The target is a DUF6946 domain-containing protein from Bacillaceae.

Target sequence: MPDADISGLRYQLLHRSVSAILLAQKFTAPNALMLIHSFSESDKGFADYKKFSFLFGLNAVKNQIIGPIHLNGIDLYFGWVQGNQKFLSY

Starting minibinder: MSEQEKKSKELLKLMREFLEAAIKKDIKKQKEIVLKILKVLGIPPGQPAKIMIQQEGLPKGLKLDKPIEVDKNGKVKIKPISDDDEEDN

All structures and effects on binding are computed by a model, not measured.

## Design 1

What does L12D+M52F+E56N do to the starting binder, the first parent?

It makes a poorer predicted binder, with no reliable pose. In the parent, L12 grazes the target, M52 pairs with its backbone, and E56 hydrogen-bonds to target S38. A shorter asparagine might miss that bond, but no single replacement can be blamed.

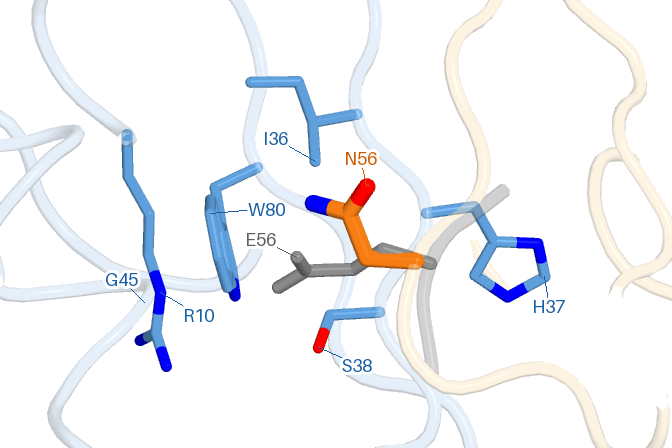
E56N beside target H37, S38 and W80, with the old side chain gray, the new one orange and target residues blue. Each close-up shows one of several predicted models, with close polar atoms joined by dashes; a bond that most other predictions lack is treated as absent in the text.

## Design 2

How does L12N+I37L+I51R compare with the parent?

Predicted binding is far poorer, and the binder's placement is uncertain. The parent's strand residue I51 rests against target L33, while helical L12 and I37 make only glancing contact. A charge against that leucine could be costly, though it is not tested alone.

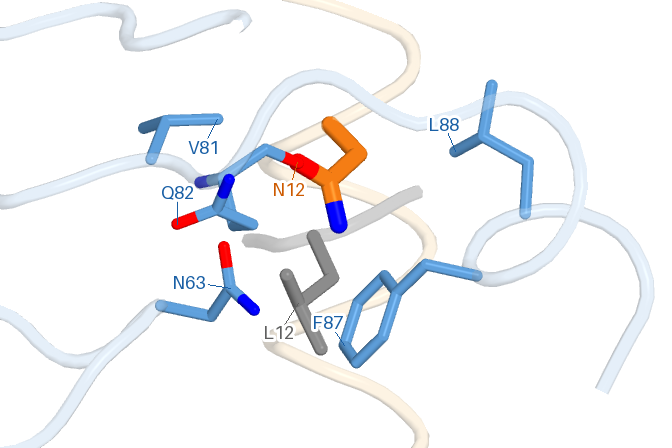
L12N near target N63, V81 and Q82.

## Design 3

What follows from S8L+E56F+G57N?

A far poorer predicted binder results, with no dependable pose. The parent's loop residue G57 hydrogen-bonds through its backbone to target Q85. Glycine may allow a bend that other residues resist, but the hydrogen-bonding side chains of binder S8 and E56 disappear too.

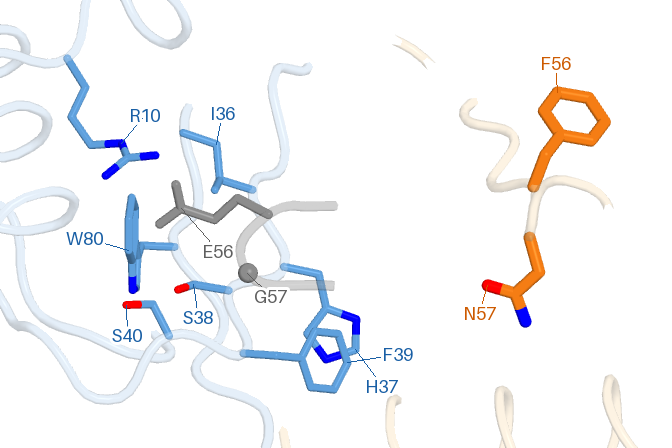
E56F+G57N laid onto the parent's pose, near target S38, F39 and W80.

## Design 4

How does M15F+E56Y+G57L fare?

It too is a far poorer predicted binder and cannot be placed with confidence. The parent's M15, on the first helix, nestles against target L35, H37 and V81. All three replacements add bulk, so crowding is a plausible cause.

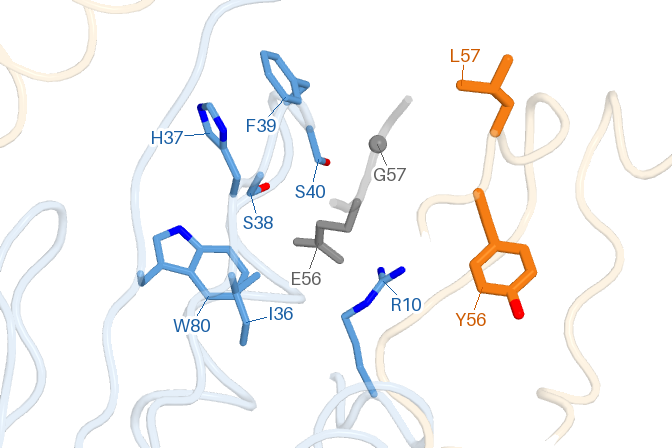
E56Y+G57L laid onto the parent's pose, near target H37, F39 and W80.

## Design 5

What does M52F do alone?

Predicted binding is about the same, so the parent stays. Either residue makes backbone hydrogen bonds to target L33 and L35, strand pairing that needs no particular side chain. This points to L12D, E56N or the combination as the trouble in design 1.

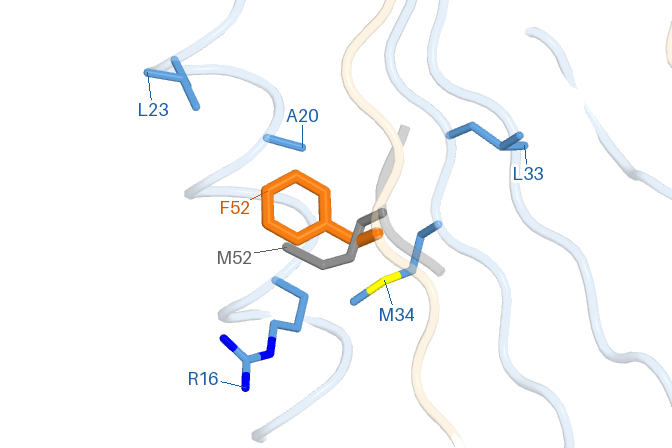
M52F near target A20, L23 and M34.

## Design 6

Does P48E, in the loop before the binder's first strand, matter?

It leaves an equivalent predicted binder and is not kept. Glutamate gives up proline's contact with target P30 but still touches A29 and keeps the backbone bond to N31, suggesting that the ring is dispensable.

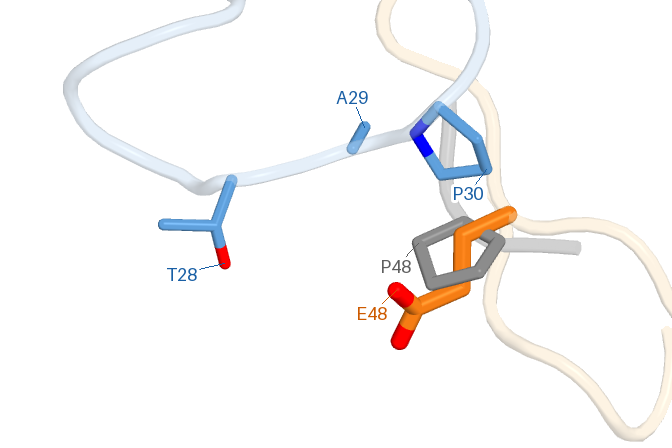
P48E beside target T28, A29 and P30.

## Design 7

What is the effect of S8L by itself?

The design is a poorer predicted binder, lacking a trustworthy pose. In the parent, S8 on the first helix hydrogen-bonds to the backbone of target N63. Leucine may be too bulky for so close an approach.

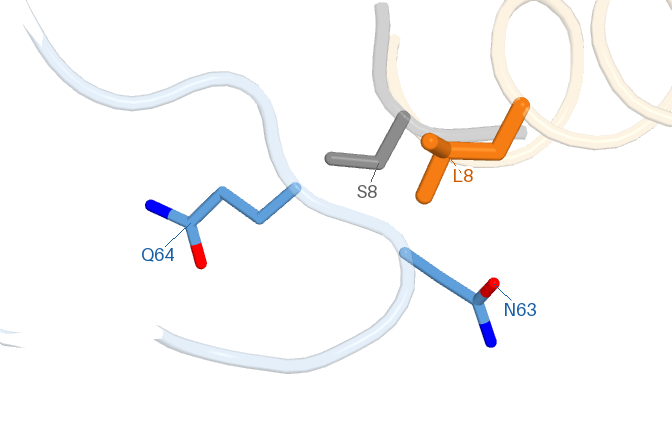
S8L beside target N63 and Q64.

## Design 8

Where does A49L+E56D+L62Y rank?

It ranks as a far poorer predicted binder, with an unsettled pose. The parent's A49 only brushes target A29 and N31, and its L62 has no steady contact. Crowding at 49 or shorter reach toward target S38 from 56 might contribute, but the contacts cannot decide.

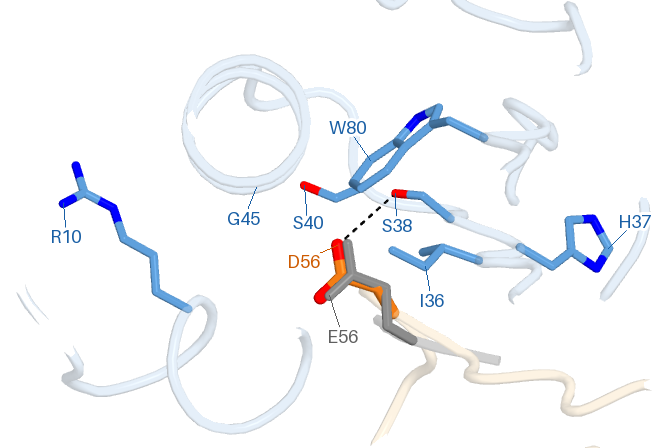
E56D near target S38, S40 and W80.

## Design 9

What happens with R16D, on the binder's first helix?

This is a far better predicted binder and becomes the parent. Arginine only skims target H37 and F87. Aspartate hydrogen-bonds to target H37 and the backbone of N84, and lies against N84 and F87. A short hydrogen-bond acceptor seems to fit this polar niche as a long, positive side chain cannot. Nearby, binder E20 gains a hydrogen bond to target Y90, although binder D65 loses its salt bridge to the target's own R16.

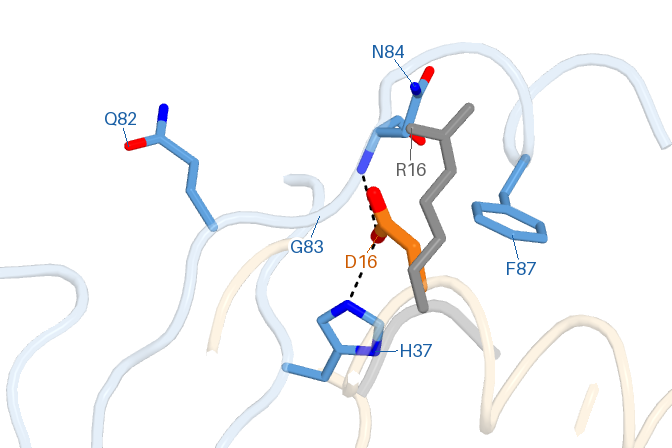
R16D among target H37, N84 and F87.

## Design 10

How does the new parent respond to E20Y+P48Q+K50G?

The result is a poorer predicted binder. Y20 still touches target F87 but loses Y90, while Q48 trades target P30 for F27. G50 keeps the strand pairing but has no side chain to reach target A24 or A29, and glycine tends to loosen strands. The losses at 20 and 50 are both plausible causes.

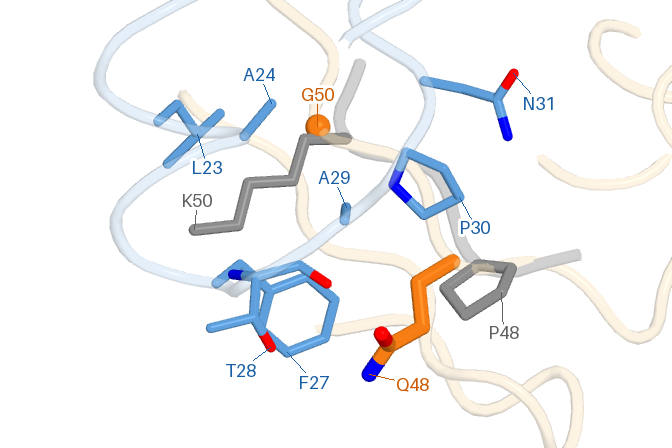
K50G+P48Q near target A24, F27, A29 and N31.

## Design 11

What does M52V change?

Predicted binding holds level, and methionine stays. Valine touches target M34 instead of I21 and preserves the backbone bonds to L33 and L35. Together with M52F, this suggests that the backbone matters more here than side-chain shape.

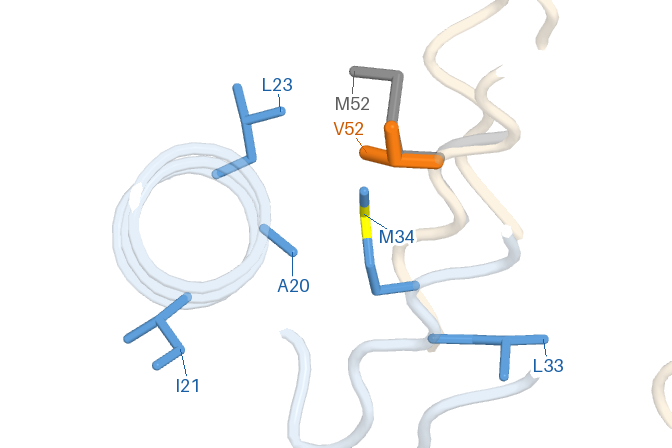
M52V near target I21, L33 and M34.

## Design 12

What comes of D16H+Q47L+L58Q?

The design is a far poorer predicted binder, with no convincing pose. It removes the aspartate that bonds to target H37 and N84, and puts a polar group where binder L58 meets target F39, F87 and L88. Either seems likelier to matter than replacing the peripheral binder Q47.

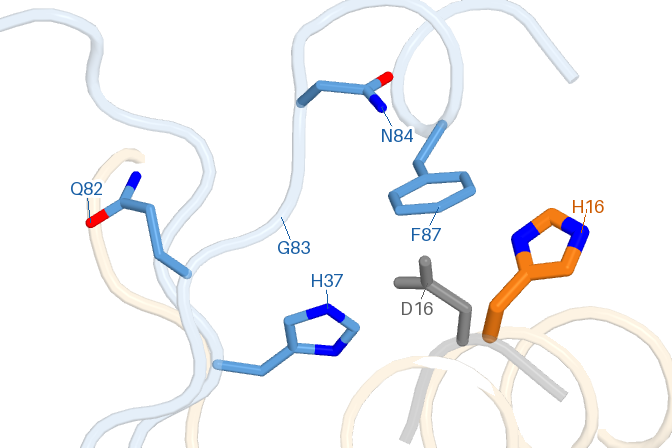
D16H among target H37, N84 and F87.

## Design 13

How does K50Y+Q55N+E56F, all on the first strand, turn out?

It is a comparable predicted binder and is not adopted. Y50 covers target A20, L23 and A24, while N55 hardly engages. F56 exchanges side-chain hydrogen bonds for packing against target L9, S38, S40, G45 and W80, with backbone pairing intact. E56F is thus tolerable here, which casts suspicion on its companions in design 3.

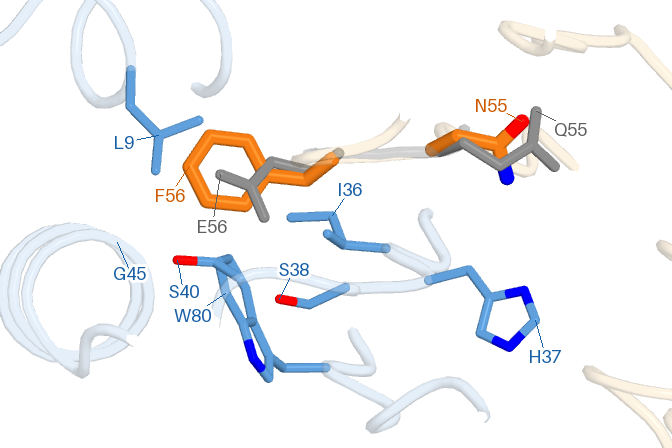
E56F+Q55N near target L9, H37, S38 and W80.

## Design 14

What does K50V do?

It gives a better predicted binder, the next parent. Lysine's hydrogen bond to the backbone of target A24 goes, but valine settles against L23 and A24 and keeps the strand pairing. Binder M52 and P67 also gain contacts with target A20 and L23, respectively. Being nonpolar and strand-favoring, valine probably suits both this face of the target helix and its own backbone.

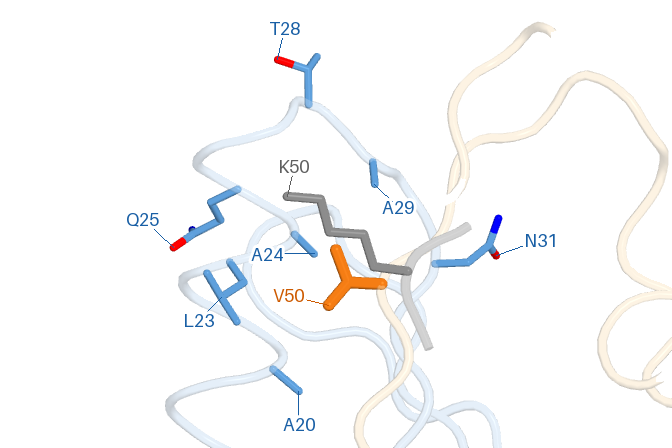
K50V beside target L23, A24 and A29.

## Design 15

Does Q55Y shift the ranking?

The two are similar predicted binders, so glutamine remains. Tyrosine lies against target H37 and F39, where glutamine scarcely reaches H37, while binder Q54 loses contact with target M34. Added contact at one position need not improve the whole.

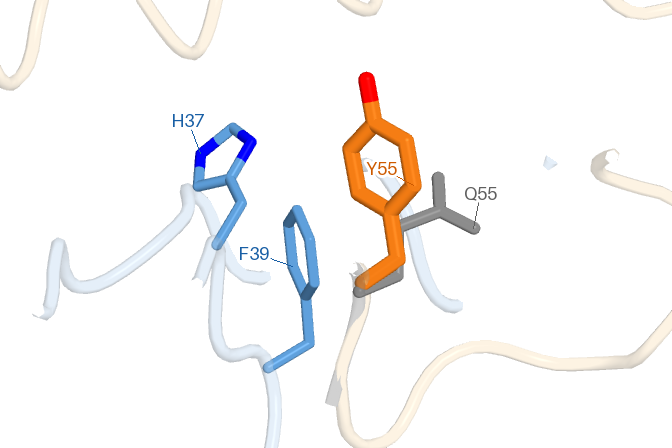
Q55Y beside target H37 and F39.

## Design 16

What is the outcome of L12I+L41A+P48K?

A better predicted binder emerges, and all three replacements carry forward. I12 rests on target N63, which leucine only grazes. A41, on the second helix, keeps target I65 but loses L33. K48 gives up target P30, lies along F27 and hydrogen-bonds to its backbone, as suits a long carbon chain with a polar tip. The credit cannot be divided among them.

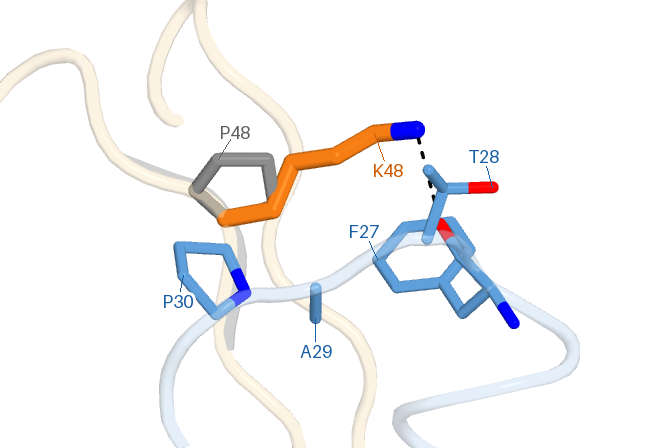
P48K beside target F27, A29 and P30.

## Design 17

How does S8T compare?

Predicted binding is essentially unchanged, and serine stays. Threonine still touches target N63 but drops the hydrogen bond to its backbone. That bond therefore looks dispensable, making size the likelier problem with leucine in design 7.

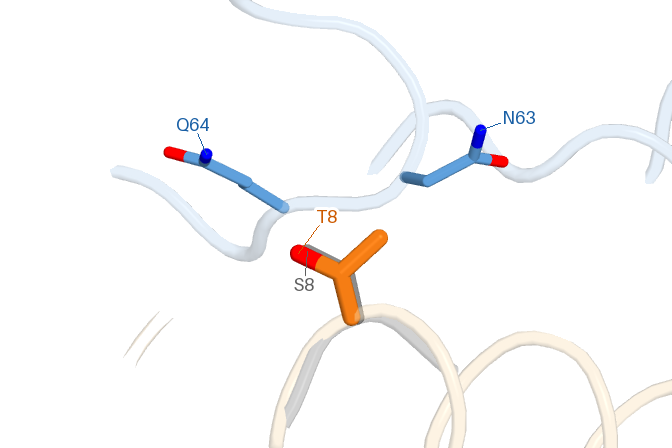
S8T beside target N63 and Q64.

## Design 18

What results from D16W+A41M+I53Y?

The design is a poorer predicted binder. W16 touches target Q85 but forfeits the bonds to H37 and N84, and binder E20 and I23 lose packing around target F87 and Y90. M41 adds target L33 and Y77, while Y53 leaves target L35 to bond with H37. The first helix's losses may outweigh these gains, though no replacement is isolated.

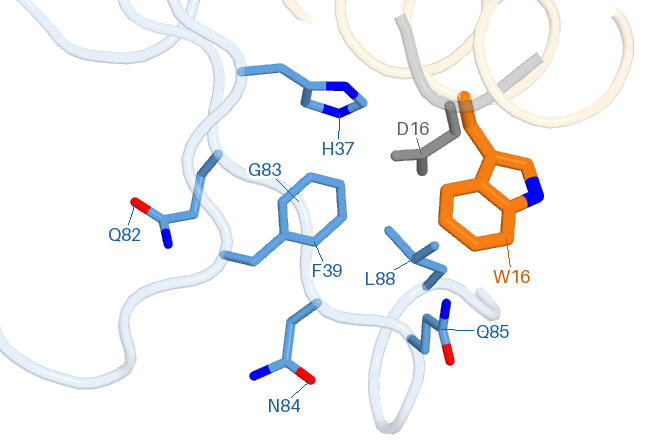
D16W near target H37, N84 and Q85.

## Design 19

What does the charge reversal E56K do?

It yields much the same predicted binder, and the parent stands. Lysine leaves target S38, S40 and W80 to hydrogen-bond with Q12 and touch I36. The backbone bonds to target H37 and F39 persist, which may explain the tolerance.

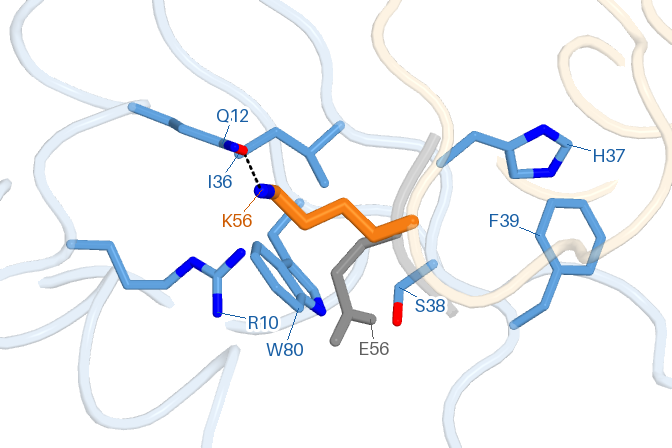
E56K near target Q12, I36 and S38.

## What the target wants

The best overall is design 16, a far better predicted binder than the start, carrying L12I+R16D+L41A+P48K+K50V.

Its sequence: MSEQEKKSKELIKLMDEFLEAAIKKDIKKQKEIVLKILKVAGIPPGQKAVIMIQQEGLPKGLKLDKPIEVDKNGKVKIKPISDDDEEDN

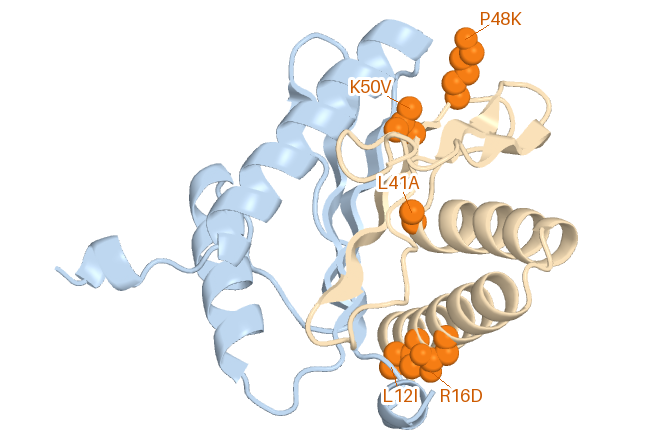
The final complex, with the target pale blue, the binder pale orange and side chains that differ from the start as orange spheres.

The predictions favor a binder that pairs its backbone, through positions 48, 50, 52, 54 and 56, with the target from N31 to F39. Nonpolar valine is preferred to lysine at 50, facing target L23, A24 and F27. Position 52 accepts varied hydrophobic residues, and 56 accepts either charge.

On the first helix, the clearest preference is aspartate at 16, bonding to target H37 and N84, along with a small residue at 8. In the modelled complex, binder L11, M15, L19, I23, I51, I53 and L58 supply hydrophobic packing. Binder I12, A41 and K48 are supported only as a set.

The predictions argue against leucine at binder position 8 and arginine at 16. Less certainly, because these appear only in combinations, they disfavor histidine or tryptophan at 16, glycine at 50, charged or polar residues at 51 and 58, a shortened side chain at 56, and replacing G57.